Biochemist: The target is cystatin-B, a cysteine protease inhibitor, from the fish group Clupeocephala. Where does the nanobody sit?

Structural biologist: Across a helix near the N-terminus, the neighbouring strands and their loops. All the structures and binding effects we discuss are computed, not measured.

Biochemist: The target sequence is MLCGGTSQAKEADQEIQQLCDSMKPHAEQKAGKTYDVFTARSYKTQVVAGTNYFIKVHVGGDDHVHLRVHKQLPCNGGETSLSAMQQSKTHHDPIEFF

The starting nanobody, numbered sequentially rather than by an antibody scheme, is QVQLVESGGGLVQAGGSLRLSCTASGRNISHYDFAWFRQAPGKEREFLATVLGATGGTYYMDSVKGRFTISRDKGKNTVYLQMDSLKPEDTAVYYCTASGLISIGGAYWGQGTQVTVSS

This is the structural model for those sequences.
């Protein structure tokens, strides 16, 4: 298995959108505003103790945010949390680890 | 809804092997993390191994590392626990679990399958 080959962005699917919907209140709290549009576009994953998801989310117009969501290992409960967020991204901005 | 059915348990002599299977049914389970736990009588449930849906990564507790192997087949509907070099202390009910990206309220659990290791 090639570690370098896992850095390509994938299109968001229904599961990723459901995750984003659950993170939306937390993203709004971090951003200090509400979003009428919160559509997951793409994401990358990172192996940690569990999994980090880095998700590009469209929030209206050309405005996007990138979310970092951590999912714990099952032995630690498997909970997901919004651990970081980047605002003022465009659809052209690549997903980077942060 | 995800439903999990374990199979493959039974009686085996110490030093032997068993392969447990967990068949998952449901929609949108590609990102689900699968795990095996066990519970011996009078003891708390013990995490054993996991396979992560997003990455395929695996993690094992030290007590079973090197003896047990978790895997998920290409169809993503069946998760296995290959158990080698079994010991009497491995006797327990073995549970398969599955958790999605929306982990409110915890994971889905199977009904369990009994493994008994005799000396």

Every mutation is in the nanobody. How do you rate Ile29 to Val, Thr50 to Asn, Tyr59 to Arg and Ile102 to Val together?

Structural biologist: They hurt predicted binding badly, and no reliable pose emerges. In CDR2, Thr50 rests on target Pro74 and Tyr59 on target Leu73. More polar replacements may suit that greasy patch poorly, though no mutation is isolated.

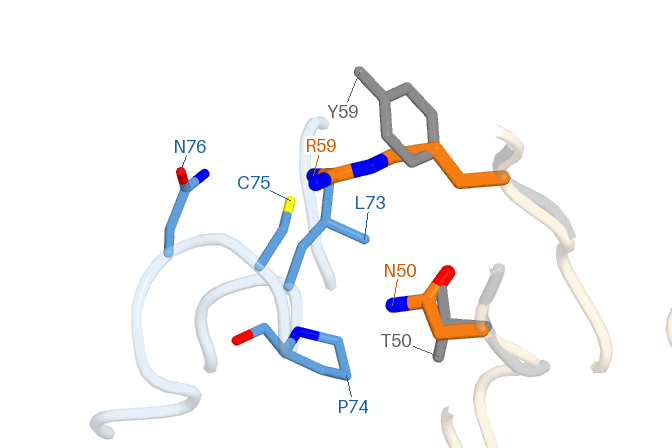
Tyr59 to Arg and Thr50 to Asn, overlaid on the earlier pose near target Leu73 and Pro74, with old side chains gray, new ones orange and target residues blue. In every panel, a dashed line is a polar contact in that particular model; a bond that most other predictions lack is treated as absent in the text.

Biochemist: Would Ala35 to Leu outcompete the current lead, our starting design?

Structural biologist: No, it is predicted to lose heavily. Ala35, in CDR1, lies against target Pro74, and with leucine the binding arrangement becomes uncertain. I infer there is little spare room.

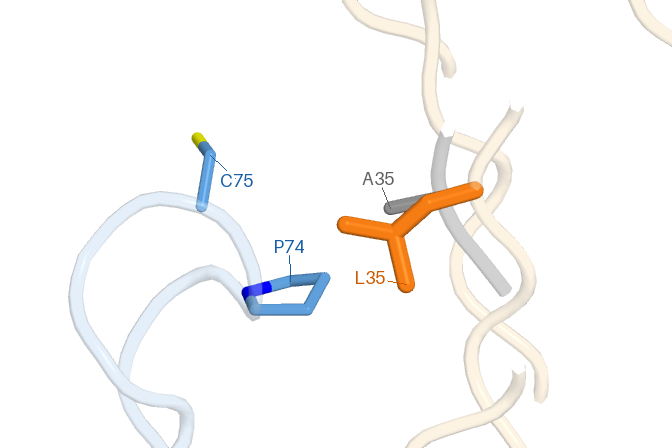
Ala35 to Leu beside target Pro74 and Cys75.

Biochemist: Do Ile29 to Leu, Tyr32 to Ala, Ser99 to Gly and Ile102 to Val hurt or help?

Structural biologist: They hurt greatly in the prediction, leaving no trustworthy pose. In CDR3, glycine removes Ser99's hydroxyl, a partner for target Lys71, and valine shortens the side chain against target Gln18. Positions 29 and 32 only graze the target, but the blame cannot be apportioned.

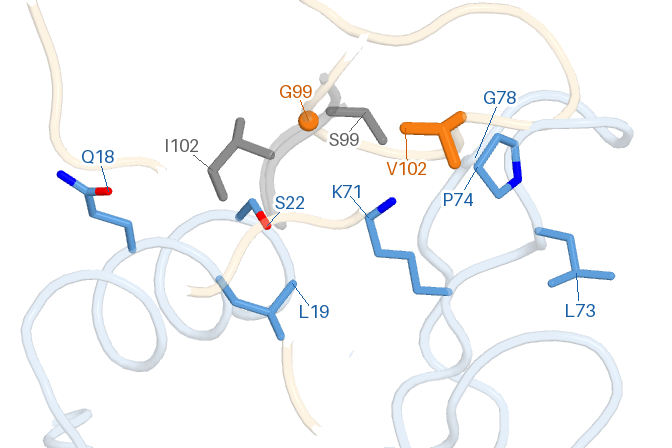
Ile102 to Val and Ser99 to Gly, overlaid on the earlier pose near target Gln18 and Lys71.

Biochemist: How does Asn28 to Thr rate?

Structural biologist: Neutral, as modelled. Asn28, in CDR1, hydrogen-bonds to target Gln14 and leans on target Glu15; threonine merely brushes Glu15. Nearby Ser30 and His31 lose hydrogen bonds too, so this network seems to have slack.

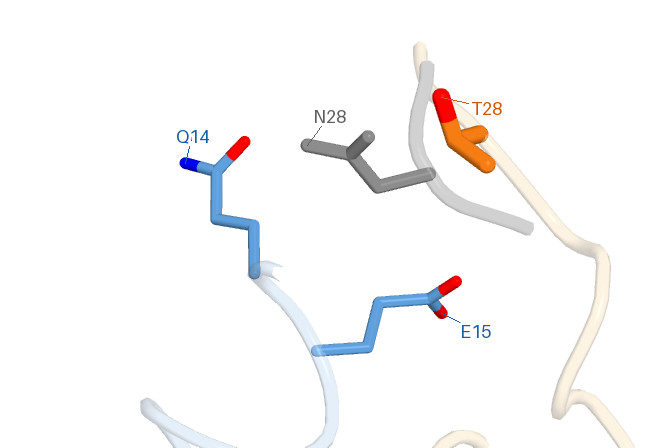
Asn28 to Thr near target Gln14 and Glu15.

Biochemist: Would His31 to Ile beat the current lead?

Structural biologist: Plausibly not; the predictions look evenly matched. His31 hydrogen-bonds to target Asp13, Glu15 and Tyr43, whereas isoleucine only packs against Glu15. Asn28 switches its hydrogen bond to target Glu15 and Ser103 meets target Glu79, perhaps compensating.

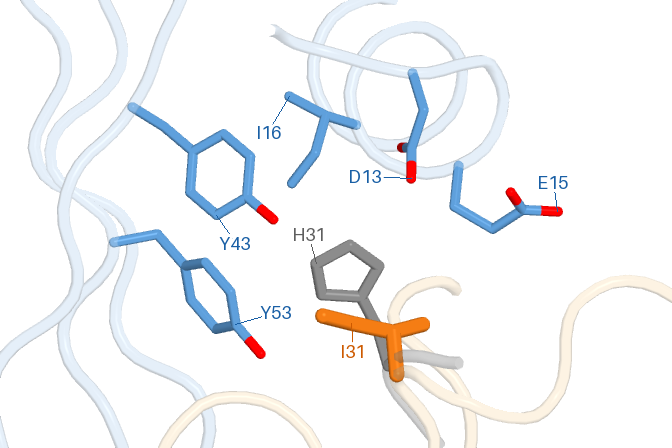
His31 to Ile among target Asp13, Glu15, Ile16 and Tyr43.

Biochemist: Do Asn28 to Thr, Ser99 to Glu and Gly105 to Asp hurt or help?

Structural biologist: Neither, by prediction. Glu99 turns the hydrogen bond with target Lys71 into a salt bridge, Thr28 again sheds contacts, and Asp105 makes no lasting ones. The new charge pair may barely repay the cost of shedding water.

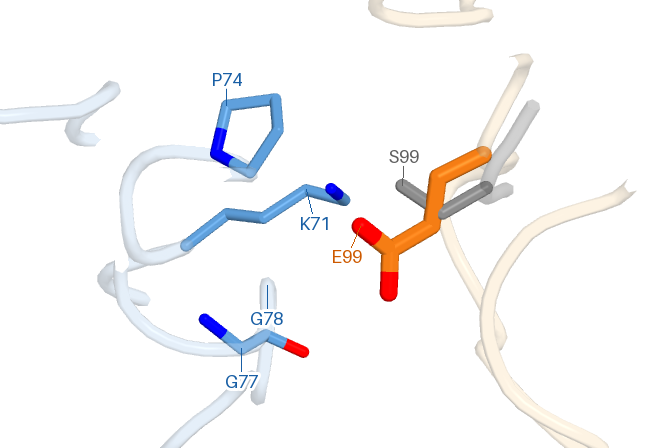
Ser99 to Glu near target Lys71 and Gly78.

Biochemist: What is your rating for Asn28 to Tyr?

Structural biologist: Predicted neutral. The ring only skims target Glu15, and the bond to target Gln14 disappears. With threonine also tolerated, position 28 looks undemanding.

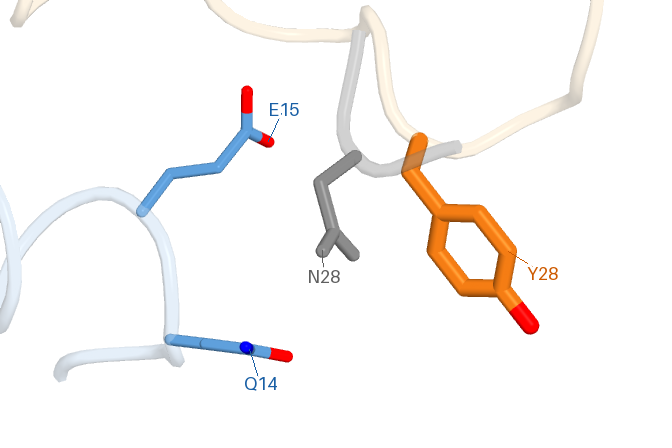
Asn28 to Tyr beside target Gln14 and Glu15.

Biochemist: Would Ala54 to Ile outcompete the current lead?

Structural biologist: No, it is expected to lose. Ala54, in CDR2, sits against target Thr45 and Tyr53. Isoleucine also reaches target Tyr43, while His31 loses its hydrogen bond there. That loss is tolerated in other designs, so the contacts don't fully explain this; crowding is possible.

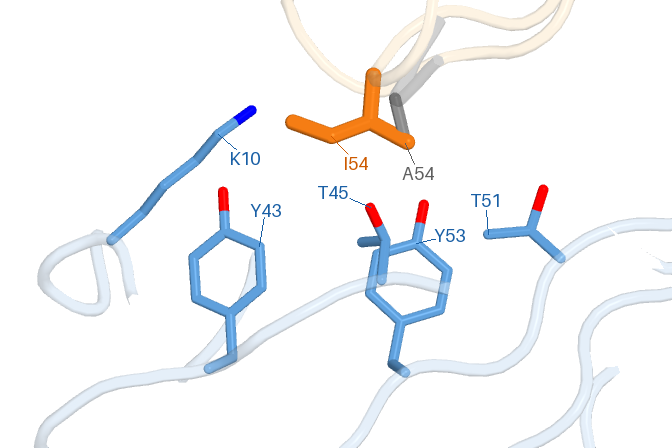
Ala54 to Ile against target Tyr43, Thr45 and Tyr53.

Biochemist: Say whether Ser30 to Tyr, Ala54 to Thr, Gly100 to Glu and Ser103 to Gly hurt or help.

Structural biologist: They hurt severely in the model, with no dependable placement. Ser30 hydrogen-bonds to target Glu15, and Ser103 to the backbone of target Gly78 and Thr80. Both serines go while positions 54 and 100 grow, so several causes are plausible.

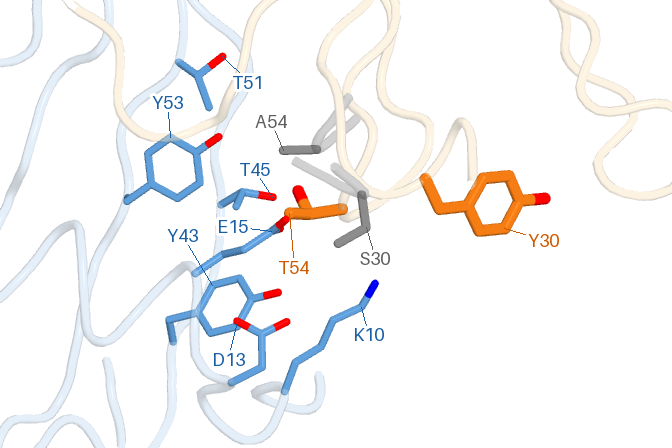
Ala54 to Thr and Ser30 to Tyr near target Glu15, Thr45 and Tyr53.

Biochemist: Rate Asp33 to Gly, Tyr59 to Phe and Ser99 to Asp.

Structural biologist: Very harmful to predicted binding, and the pose is unresolved. Glycine deletes the salt bridge from CDR1's Asp33 to target Lys71, and Asp99 may be no substitute. Phenylalanine keeps a ring for target Leu73. I suspect the lost bridge, but cannot separate it out.

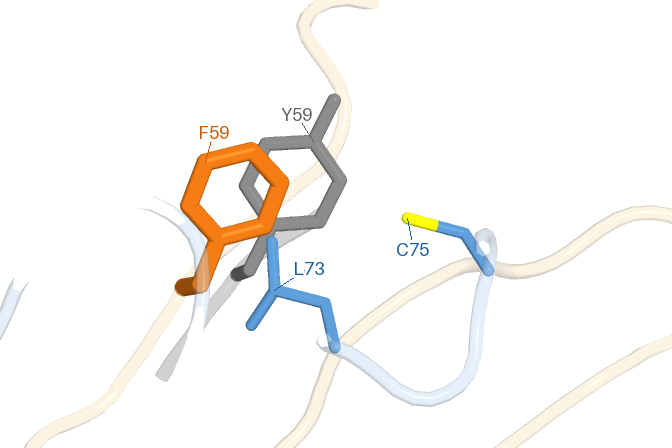
Tyr59 to Phe beside target Leu73 and Cys75.

Biochemist: Would a design with Leu52 to Phe, Ala54 to Leu, Thr55 to Val and Ser103 to Pro beat the current lead?

Structural biologist: No, it is predicted to lose, without a convincing pose. Leu52 fits against target Gly50 and Leu73, and Thr55 against target Val47. Extra CDR2 bulk may spoil that fit, and proline cannot donate hydrogen bonds as Ser103 does.

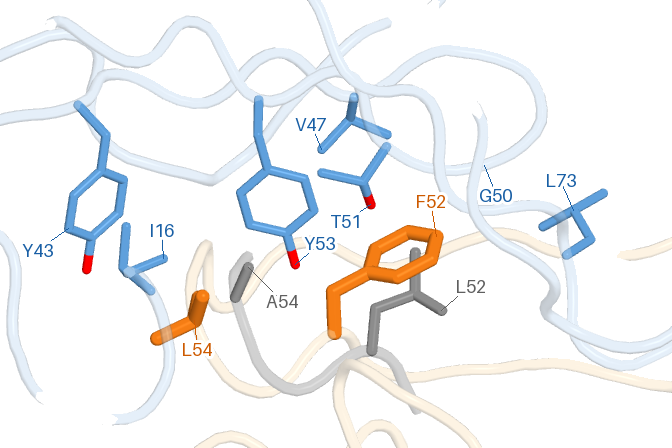
Ala54 to Leu and Leu52 to Phe near target Gly50, Tyr53 and Leu73.

Biochemist: Do Ser30 to Thr, Thr50 to Val, Ile102 to Arg and Ser103 to Lys hurt or help?

Structural biologist: They hurt predicted binding and leave the placement in doubt. The first two are modest swaps facing target Glu15 and Pro74. The others put adjacent positive charges where CDR3 meets target Gln18 and Gly78. The cause is unclear.

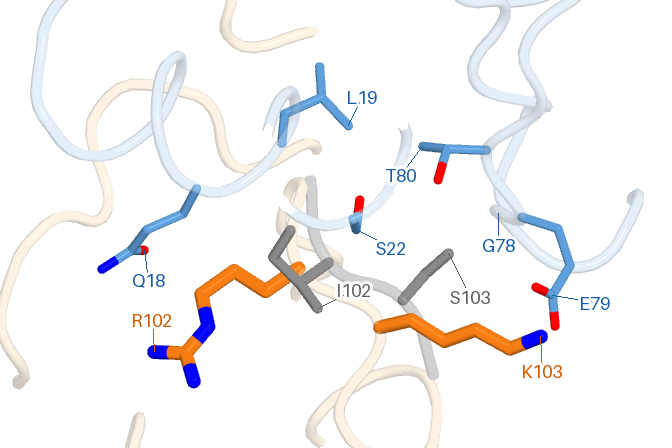
Ser103 to Lys and Ile102 to Arg near target Gln18, Gly78 and Glu79.

Biochemist: How do you rate Ile29 to Asn, Gly57 to Thr, Ile102 to Asn and Ser103 to Asn?

Structural biologist: They help in the prediction, and this design becomes the current lead. Where Ile29 grazes target Glu15, Asn29 hydrogen-bonds to it, and the binder's Arg27 gains a salt bridge there. Thr57 brushes target Val47, Asn102 keeps contact with target Gln18, and Asn103 loses serine's bonds. A better polar match to Glu15 may explain the gain, though credit is shared.

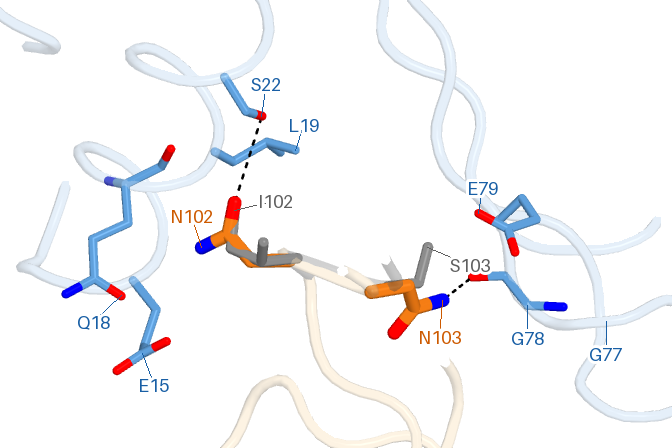
Ile102 to Asn and Ser103 to Asn near target Gln18, Gly78 and Glu79.

Biochemist: Would adding Tyr32 to Met, Thr57 to Ala and Ser99 to Met outcompete that lead?

Structural biologist: Yes, it is predicted to, so all three carry forward. Met99 gives up serine's side-chain bond to target Lys71, keeps the backbone one and reaches target Pro74. Ala57 settles against target Val47, while position 32 stays out of contact. Added nonpolar packing is a plausible reason.

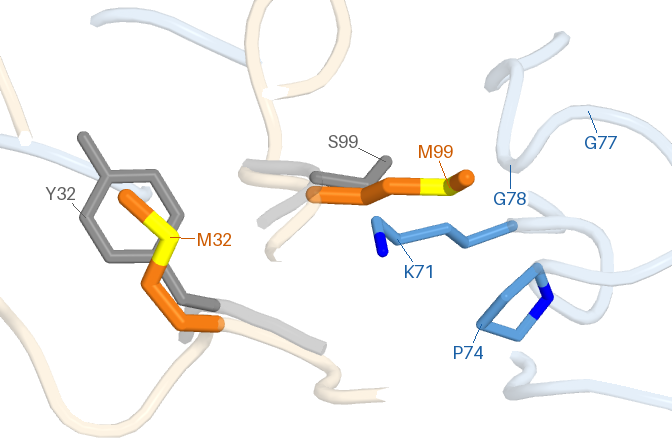
Ser99 to Met and Tyr32 to Met, with target Lys71 and Pro74.

Biochemist: Does Gly100 to Pro hurt or help?

Structural biologist: It hurts, as modelled. Gly100 only skims target Lys71 and Gly78. Proline gains a backbone hydrogen bond to Lys71, but Asn29 loses its packing on target Glu15. Perhaps the rigid ring restricts CDR3; the contacts alone don't settle it.

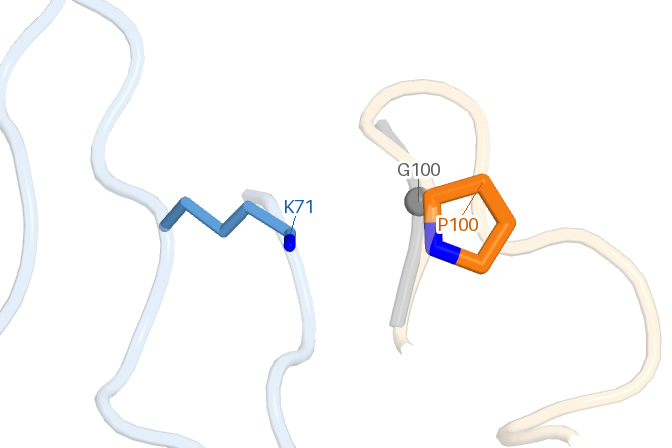
Gly100 to Pro beside target Lys71.

Biochemist: How does Asn103 to Arg rate?

Structural biologist: It helps predicted binding and joins the current lead. Asparagine hardly reaches target Thr80, whereas arginine hydrogen-bonds to the backbone of target Gly77 and Gly78 and forms a salt bridge with target Glu79. Its reach and forked, charged tip seem well suited to this loop. Lysine here appears only in a mixed design, so charge alone remains untested.

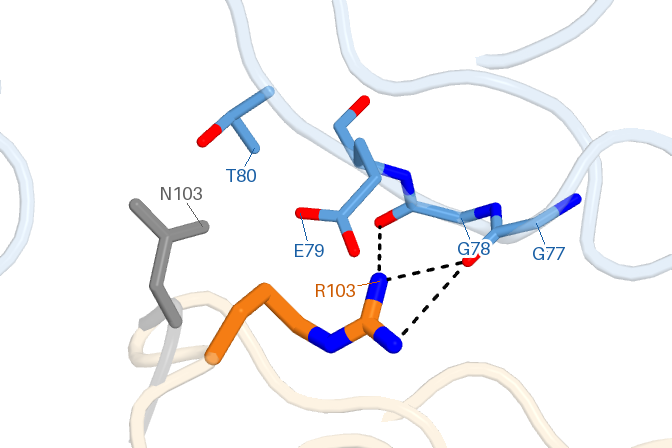
Asn103 to Arg with target Gly77, Gly78 and Glu79.

Biochemist: Would Asn29 to Pro, Ala35 to Tyr and Leu52 to Ile together beat the current lead?

Structural biologist: No, they are predicted to lose heavily, and the pose shifts. Tyr35 touches target Leu73 as well as Pro74, Ile52 moves to target Val47 and Thr51, and Pro29 only grazes target Glu15. Framework Phe47 leaves target Cys75. Bulk at 35 is again a suspect.

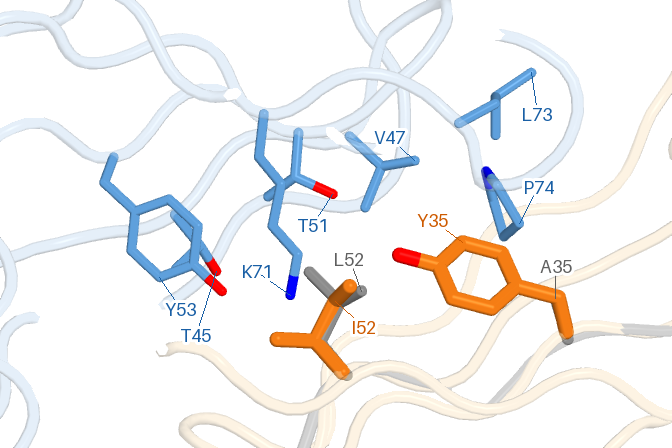
Leu52 to Ile and Ala35 to Tyr near target Val47, Leu73 and Pro74, with the earlier binder laid onto the variant's pose.

Biochemist: Which design comes out best overall?

Structural biologist: The one with Asn29, Met32, Ala57, Met99, Asn102 and Arg103. Its predicted binding is far better than the start's, with moderate confidence in the interface.

Its sequence is QVQLVESGGGLVQAGGSLRLSCTASGRNNSHMDFAWFRQAPGKEREFLATVLGATGATYYMDSVKGRFTISRDKGKNTVYLQMDSLKPEDTAVYYCTAMGLNRIGGAYWGQGTQVTVSS

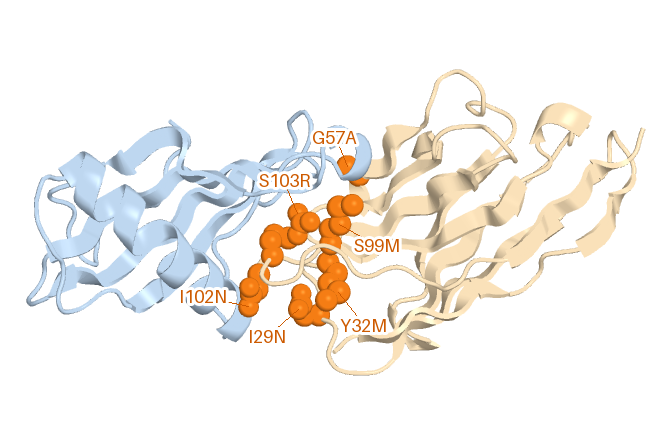
The final complex, with the target pale blue, the binder pale orange and side chains differing from the start as orange spheres.

Biochemist: So what does this target want from a binder?

Structural biologist: The predictions favor charged partners for its charges: Arg27 for target Glu15, Asp33 for target Lys71 and, with the clearest evidence, arginine at 103 for target Glu79 and the adjoining backbone. Polar Asn29 also faces Glu15.

They favor close packing too. Ala35, Thr50, Leu52, Tyr59 and Met99 cover target Leu73 and Pro74, while Leu101, never varied, lies against target Ile16, Leu19 and Tyr53. Position 28 tolerates change, and 31 accepts isoleucine. The models argue for keeping alanine at 35 and 54 and glycine at 100, avoiding bulk at the first two and proline at the last.